Editing a nanobody against a carboxymuconolactone decarboxylase-like domain-containing protein

The target, a carboxymuconolactone decarboxylase-like domain-containing protein from Alphaproteobacteria: MAESPRDKGLALFAEIYGEDMARTTREHMESNTAFGAKQTEWTIDFAFGEVWSRDGLERKMRSCAVLGMLIASRAYDEIVYHTRMGLKNGLTRQELEEIFYSAIPYAGFPAAQSAKKAMLEAFAQIDAETARSQPPPR

The starting nanobody, numbered sequentially along its chain: QLQLVESGGGLVQAGGSLRLSCTASGSIDAAGWFRQGPGKEREFVAYISMNEPFTYYADSVKGRFTISRDNAKNTLYLQMNSLKSEDTAVYYCAAKRNEYSDDWDVWGKGTRVTVSS

Computed backbone of the complex, before any changes:
Amino acid sequence: MAESPRDKGLALFAEIYGEDMARTTREHMESNTAFGAKQTEWTIDFAFGEVWSRDGLERKMRSCAVLGMLIASRAYDEIVYHTRMGLKNGLTRQELEEIFYSAIPYAGFPAAQSAKKAMLEAFAQIDAETARSQPPPR
Amino acid sequence: QLQLVESGGGLVQAGGSLRLSCTASGSIDAAGWFRQGPGKEREFVAYISMNEPFTYYADSVKGRFTISRDNAKNTLYLQMNSLKSEDTAVYYCAAKRNEYSDDWDVWGKGTRVTVSS
């Protein structure tokens, strides 16, 4: 049986962000009438379910392409988000630095500088979350 | 071997201020402050890059706390203003030797901050 775009999208979302977040997102989508509610539905159904779920390009490589476009568009919050997603899709921090460097000649120094800040913010978020699981020294 | 030594903790009344210091015994790329209150999980407070003009704060402390550094002294600081009783915790300094690492390499032993009402 073929999965719906919603099913594929939620499955991929769960793989990246965890089952609890995916369940919460589904429940929210089903009851949400707030301003812009359709954006979340289309993000799950179309971006994740129809585009990211395609097997014609590895997710790591797709993350590189997406980051390049977001950097050129100067979409700061999306660069933060997709830096984290890129790491989940197999990018390393060193590879993310190379994407930032690649943006300098092709998106310009100001756009690349903003991307560096967004990537550093994403790393700080991860480092803050990771340290919660590490015991302090006695 | 890399060591971190915190200082500056103590007892302060609500609304007051304290400044914490953390001195590293060797080169570090990034550092931060974490805290653990009574009966709570350890939580992030503030982050500073030692190589770039970049800082990052937990929402609960934005506007009240400022992290800074003095690279010549291999020291970072946490200026804590407008302190509240919920800021009571043991504060830990942590550092990364390599900014590309996923883990904090070294932790201080902590300094206690008590905010009395």
């Amino acid at each position: 049986m073929a999965e719906s775009p919603r099913d594929k999208g939620l499955a991929l979302f769960a793989e990246i962000y965890g089952e609890d977040m995916a369940r919460t997102t589904r429940e929210h989508m089903e009851s949400n009438t707030a301003f812009g509610a359709k954006q979340t539905e289309w993000t799950i159904d179309f971006a994740f379910g129809e585009v990211w779920s395609r097997d014609g390009l590895e997710r790591k490589m797709r993350s590189c392409a997406v980051l390049g476009m977001l950097i050129a568009s100067r979409a700061y919050d999306e660069i933060v988000y997709h830096t984290r997603m890129g790491l989940k899709n197999g990018l390393t921090r060193q590879e993310l630095e190379e994407i930032f460097y690649s943006a300098i000649p092709y998106a310009g120094f100001p756009a690349a500088q903003s991307a560096k800040k967004a990537m550093l913010e994403a790393f700080a978020q991860i480092d803050a979350e990771t340290a919660r699981s590490q015991p302090p020294p006695r | 071997q890399l060591q971190l030594v915190e200082s500056g903790g103590g007892l302060v009344q609500a609304g007051g201020s304290l400044r914490l210091s953390c001195t590293a015994s060797g080169s570090i790329d990034a550092a931060g402050w974490f805290r653990q209150g009574p009966g709570k999980e350890r939580e992030f407070v503030a982050y500073i890059s030692m190589n770039e003009p970049f800082t990052y704060y937990a929402d609960s402390v934005k506007g009240r706390f400022t992290i800074s550094r003095d690279n010549a002294k291999n020291t970072l600081y946490l200026q804590m203003n407008s302190l509240k009783s919920e800021d009571t915790a043991v504060y830990y300094c942590a550092a990364k030797r390599n900014e590309y690492s996923d883990d904090w390499d070294v932790w201080g032993k902590g300094t206690r901050v008590t905010v009395s009402s």

All structures and outcomes described here are computed predictions, and none comes from an experiment.

Trial 1. Once Ser101→Arg is made, the binder is predicted to grip the target more tightly than its parent, the starting design. Serine and arginine alike only graze the target's Arg93 and Asp127, while elsewhere the binder's Phe54 gains a contact with target Lys117. The new positive charge forms no salt bridge, so the local contacts do not explain the gain. This variant becomes the parent, the best design so far and the base for further edits.

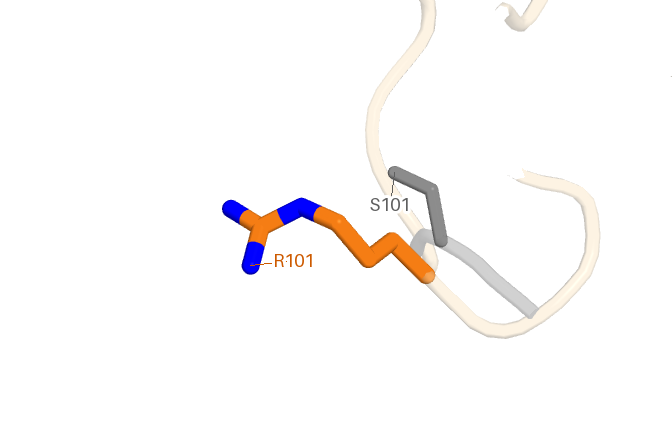
Ser101→Arg, with the old side chain in gray and the new one in orange; target residues, blue in close-ups, are too distant to be drawn here. Only one of the repeated predictions is pictured each time, with dashes for its possible hydrogen bonds; only those that persist from model to model count as bonds in the text.

Trial 2. Predicted affinity for the variant with Glu99→Ile and Asp103→Leu goes up. Binder position 99 keeps its hydrogen bond to target Arg93, which it makes through its backbone. Leu103 rests against target Gln134, which the aspartate only brushed, and the binder's Glu52 gains packing against target Lys116. Closer packing or the removal of acidic side chains may be responsible, but neither edit can be credited alone. Both are carried forward.

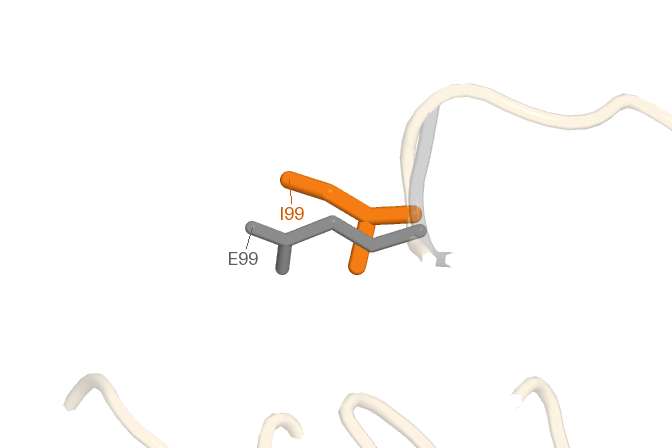
Glu99→Ile, with no target residue near enough to be drawn.

Trial 3. The binder bearing Phe54→Tyr is predicted to underperform the parent. Phe54 lies against Leu120, Glu121 and Ala124 on a target helix. Tyrosine trades Ala124 for target Lys117, and the binder's nearby Tyr56 loses its contact with Glu121. The only chemical difference is a hydroxyl group, which may force the ring into a less favorable seat. The edit is dropped.

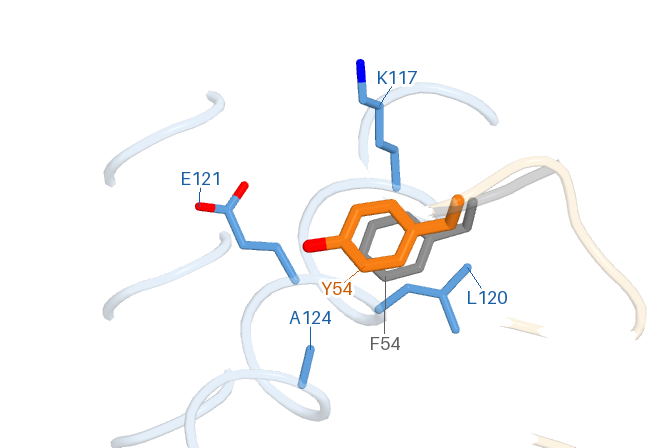
Phe54→Tyr beside target Lys117, Leu120, Glu121 and Ala124.

Trial 4. For Lys96→Gly, computed binding to the target is far lower. In the parent, Lys96 presses against target Asp127 and forms a salt bridge with it, despite the like charge of target Arg93 close by. With glycine, the binder cannot be placed reliably on the target, so there are no new contacts to read. Removing the side chain and freeing the backbone probably costs a well-fitted anchor. Lys96 stays.

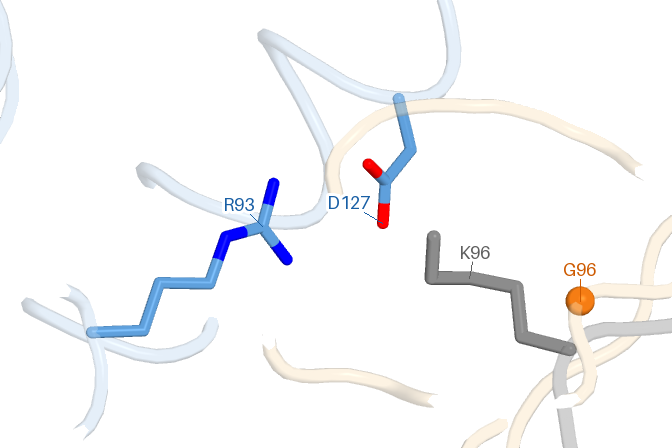
Lys96→Gly with target Arg93 and Asp127.

Trial 5. Against the parent, the variant with Asn51→Lys and Asn98→Ser wins on predicted affinity. Neither position has a lasting contact with the target before or after, and the binder's Glu52 loses its packing against target Lys116 and Leu120. The contacts therefore leave the gain unexplained, although an indirect effect on the binder's loop shapes is possible. Both edits join the parent.

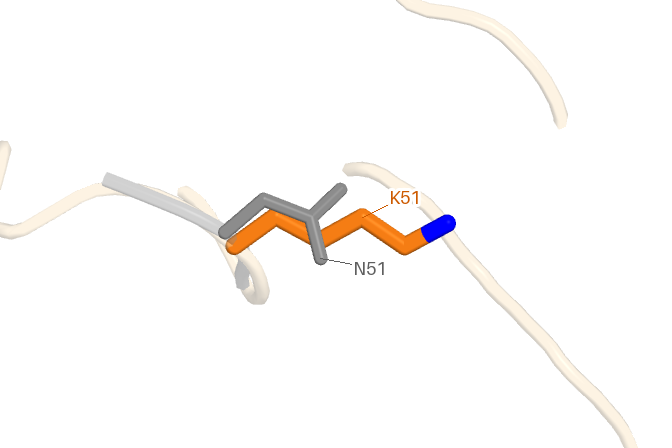
Asn51→Lys, with no target residue within drawing range.

Trial 6. Once Tyr100→Leu is made, the binder is expected to hold the target more loosely than the parent does. Tyr100 lies across target Arg93, Gln94 and Glu97 and hydrogen bonds to Glu97. Leucine still meets Arg93 and Gln94, but it is shorter and has no hydroxyl to offer the carboxylate. Losing Glu97 is the likely cost, and Tyr100 is retained.

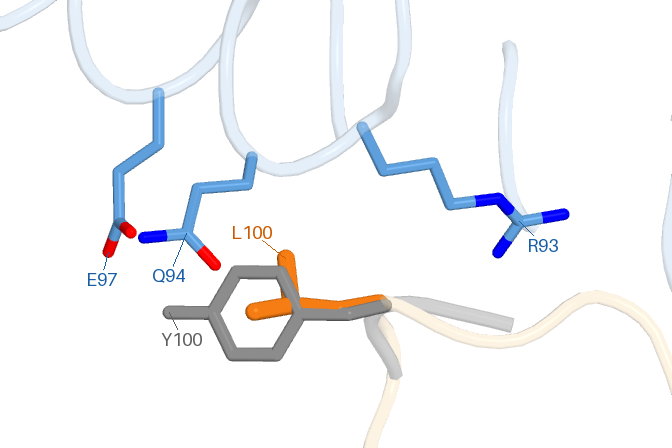
Tyr100→Leu with target Arg93, Gln94 and Glu97.

Trial 7. Predicted affinity for the Glu52→Val variant stays about the same. The glutamate's salt bridge to target Lys116 disappears, and valine makes only a glancing contact with target Leu120. This suggests that the bridge adds little, as can happen when water competes well for the charged groups. The parent keeps Glu52.

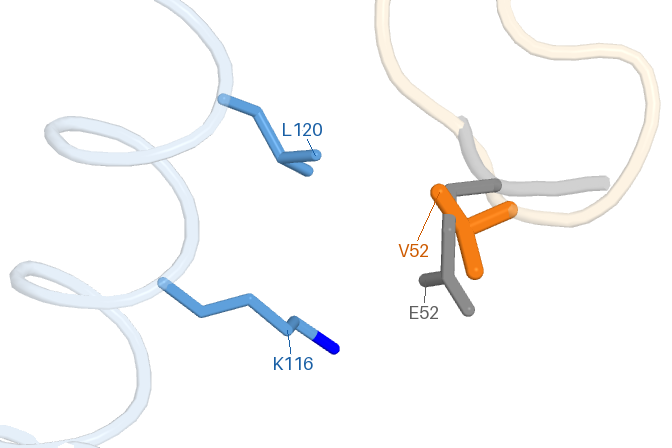
Glu52→Val with target Lys116 and Leu120.

Trial 8. The binder bearing Phe54→Ile and Tyr100→Trp falls far short of the parent in the predictions. Ile54 keeps target Leu120 but gives up Glu121 and Ala124, and the binder's Tyr56 also leaves Glu121. Trp100 covers the same target residues as tyrosine without the hydrogen bond to Glu97. New contacts from binder Tyr47, Glu52 and Tyr56 to target Asp127, Leu120 and Ala128, respectively, do not compensate. Either edit could account for much of the loss, and neither is kept.

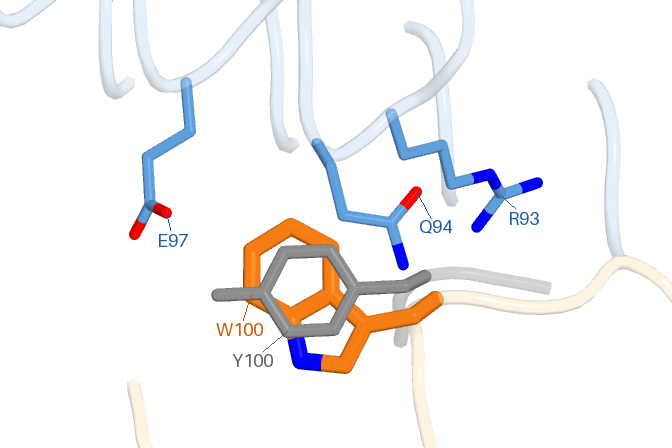
Tyr100→Trp with target Arg93, Gln94 and Glu97.

Trial 9. For Phe54→Tyr, now made in the parent carrying Lys51 and Ser98, modelled binding is again lower. The ring keeps target Leu120 and Glu121 but loses Ala124, and the binder's Leu103 comes away from target Gln134. The side effects differ from those in trial 3, while the loss of Ala124 recurs, making it the more plausible cause. Phe54 remains.

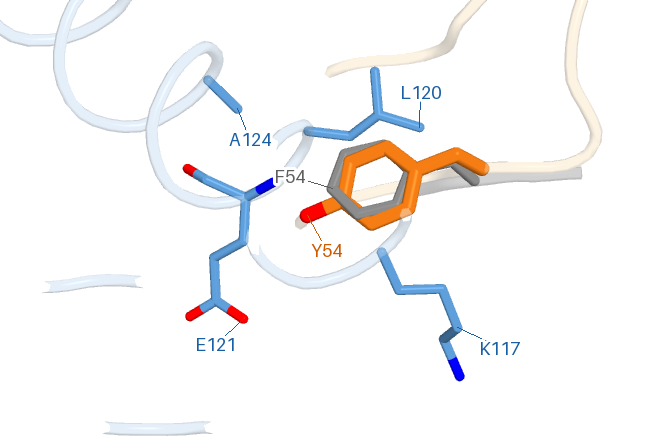
Phe54→Tyr with target Lys117, Leu120, Glu121 and Ala124.

Trial 10. Against the parent, the Phe54→Pro variant loses heavily on predicted affinity. Proline reaches only target Leu120, leaving Glu121 and Ala124. Its small ring cannot span the helix surface as a phenyl group does, and its constrained backbone may also distort the binder's loop. The edit is discarded.

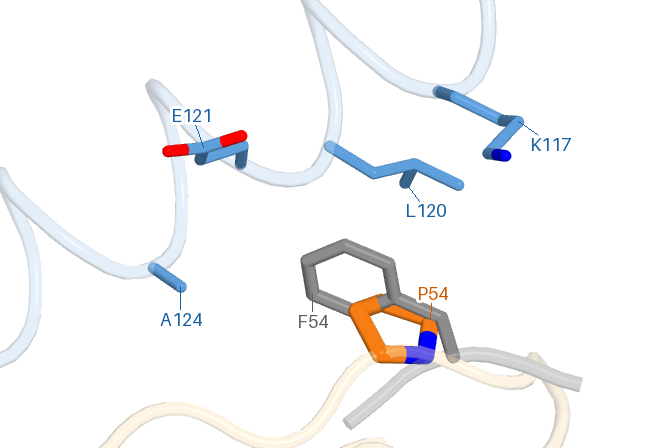
Phe54→Pro with target Lys117, Leu120, Glu121 and Ala124.

Trial 11. Once Ile99→Thr and Tyr100→Pro are made, the binder is predicted to grip far more loosely than the parent does. Position 99 loses its backbone hydrogen bond to target Arg93, and position 100 lets go of Arg93, Gln94 and Glu97. Elsewhere, binder Tyr47 gains packing and a hydrogen bond with target Asp127, while binder Phe34 leaves target Ala128. Proline may bend this loop away from the target, but its effect cannot be separated from threonine's. The parent is unchanged.

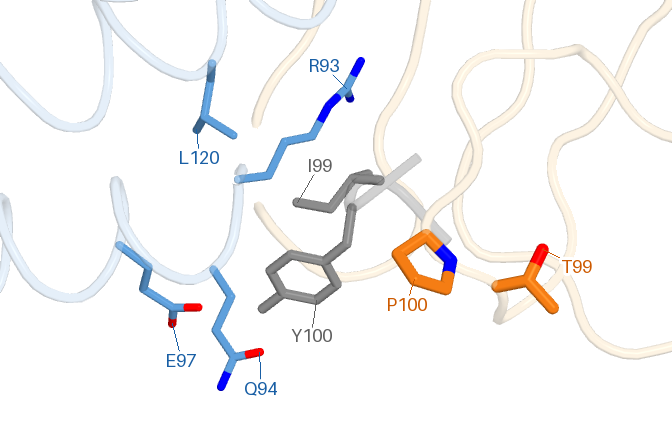
Ile99→Thr and Tyr100→Pro with target Arg93, Gln94, Glu97 and Leu120.

Trial 12. Predicted affinity for the Lys96→Arg variant goes down sharply. Like lysine, arginine sits against target Asp127, forms a salt bridge with it and lies near target Arg93. Binder Arg42 gains a contact with target Pro135, and binder Leu103 loses target Gln134. These shifts hardly explain so large a drop. Together with the glycine result, it suggests that the site needs lysine's size and shape as well as its charge. Lys96 is retained.

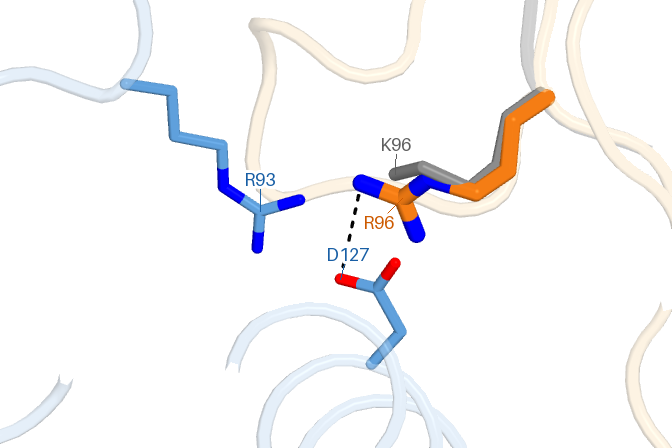
Lys96→Arg with target Arg93 and Asp127.

Trial 13. The binder bearing Asp102→Tyr is predicted to perform like the parent. In this parent, Asp102 only skims target Arg93, Ile126, Asp127 and Thr130, whereas tyrosine settles against Arg93 and Ile126. The added packing may be offset by the loss of a negative charge near Arg93. The edit is not carried forward.

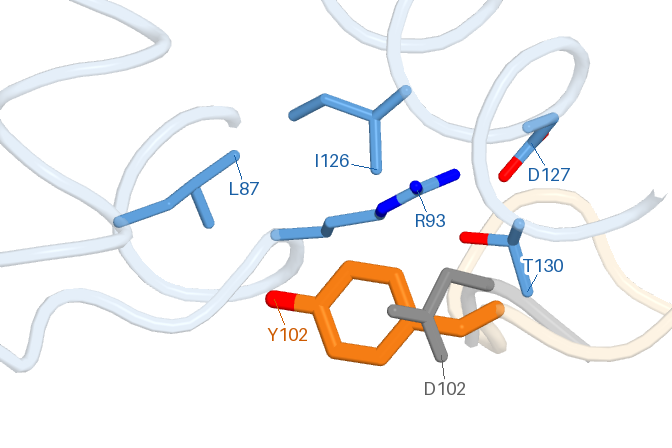
Asp102→Tyr with target Leu87, Arg93, Ile126, Asp127 and Thr130.

Trial 14. For Leu103→Gln, computed binding holds about steady. Leucine's packing against target Gln134 gives way to light contact with Thr130 and Gln134, while binder Tyr47 gains a contact with target Asp127. A neutral polar side chain thus appears to serve about as well as a hydrophobic one, and close packing on Gln134 from this position seems dispensable. The parent keeps Leu103.

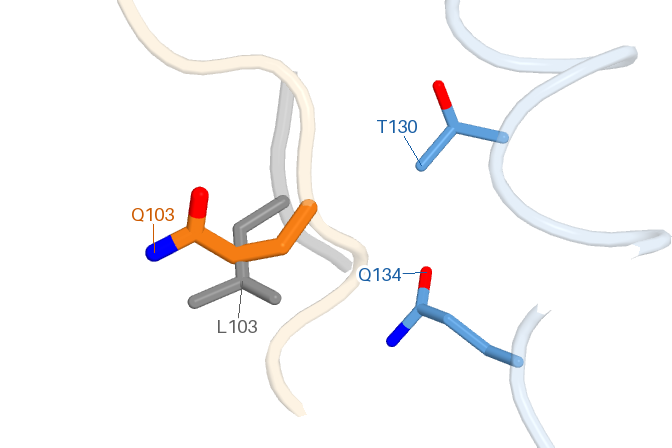
Leu103→Gln with target Thr130 and Gln134.

Trial 15. Against the parent, the Ser49→Leu variant comes out ahead on predicted affinity. Serine has no consistent contact with the target, but leucine reaches target Leu120, which binder Phe54 also touches. Binder Tyr47 gains packing and a hydrogen bond with target Asp127, and binder Arg42 meets target Pro136. The larger nonpolar side chain probably helps by shielding more of Leu120 from water, and the contacts gained elsewhere may add to that. This variant becomes the parent.

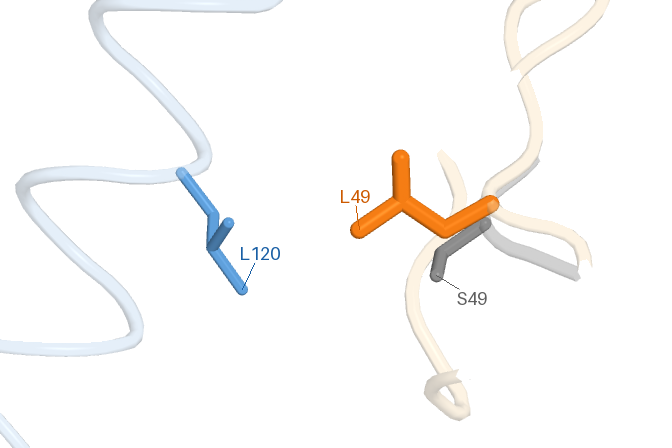
Ser49→Leu with target Leu120.

Trial 16. Once Ile99→Asp and Leu103→Asp are made, the binder is expected to hold the target less tightly than the parent does. The backbone hydrogen bond from position 99 to target Arg93 survives, but Asp103 only brushes Thr130 and Gln134. This mirrors trial 2, with acids at these positions again the poorer pairing. Repulsion may contribute, since the starting binder's Glu99 lies near target Glu97, but neither edit is tested alone. Both are dropped.

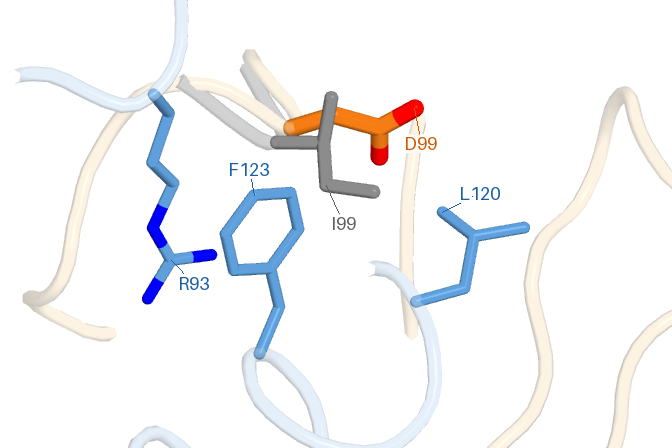
Ile99→Asp with target Arg93, Leu120 and Phe123.

Trial 17. Predicted affinity for the variant with Phe54→Arg and Trp104→Val falls steeply. Arg54 touches target Lys117 and Leu120, losing Glu121 and Ala124 and putting a positive charge beside the lysine's own. Trp104 lies against target Asp127, Ala131 and Gln134, hydrogen bonding to the backbone of Asp127 and through its own backbone to Gln134, whereas valine keeps only Ala131. Binder Tyr56 and Leu103 also lose target Gln125 and Gln134, respectively. Removing each aromatic ring plausibly hurts, in unknown proportions, and neither edit is kept.

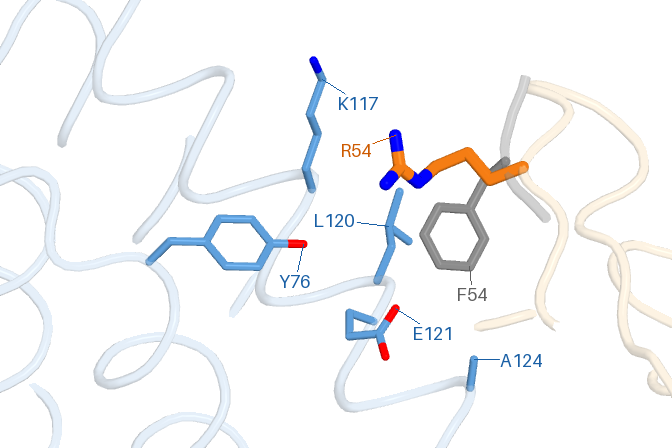
Phe54→Arg with target Tyr76, Lys117, Leu120, Glu121 and Ala124.

The best design overall comes from trial 15 and carries Ser49→Leu, Asn51→Lys, Asn98→Ser, Glu99→Ile, Ser101→Arg and Asp103→Leu. It is predicted to bind far better than the starting nanobody, and its interface is modelled with confidence.

Its sequence: QLQLVESGGGLVQAGGSLRLSCTASGSIDAAGWFRQGPGKEREFVAYILMKEPFTYYADSVKGRFTISRDNAKNTLYLQMNSLKSEDTAVYYCAAKRSIYRDLWDVWGKGTRVTVSS

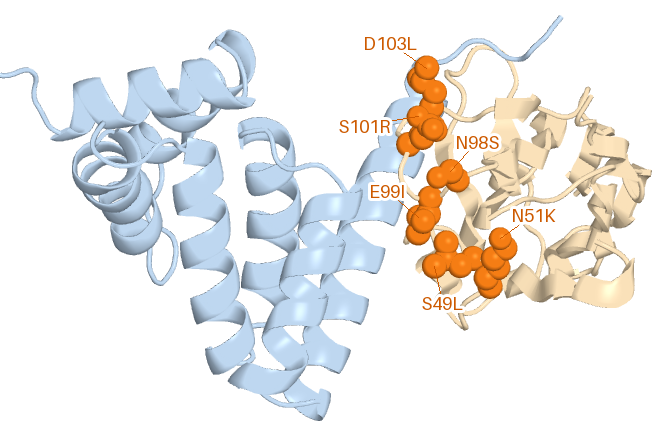
The whole final complex, with the target in pale blue, the binder in pale orange and the side chains that differ from the start as orange spheres.

The predictions favor a binder that covers the target helix from Leu120 to Ala131 with aromatic and nonpolar side chains. At binder position 54 they prefer phenylalanine, spanning target Leu120, Glu121 and Ala124. Every variant replacing it loses the Ala124 contact and fares worse. Leucine is preferred to serine at binder position 49, where it adds cover for target Leu120. The binder's Trp104 also looks worth preserving, although it is only replaced alongside another edit. Binder Phe34, Arg42, Phe44, Tyr47, Tyr56 and Trp107 line the same helix and the loop beyond it, but remain untested.

Among the polar contacts, the predictions favor lysine at binder position 96, paired with target Asp127, and tyrosine at 100, lying on target Arg93 and Gln94 and hydrogen bonding to Glu97. There is more freedom at binder positions 52, 102 and 103, which tolerate valine, tyrosine and glutamine, respectively. The binder's Arg101 and its pairing of Lys51 with Ser98 are favored for reasons the contacts do not reveal.

The changes to avoid, by these predictions, are acids at binder positions 99 and 103 together, and the replacement of the binder's interface rings with proline or aliphatic side chains. Even the conservative swaps Phe54→Tyr and Lys96→Arg lower predicted affinity, which suggests that these sites depend on the exact shape of the side chain.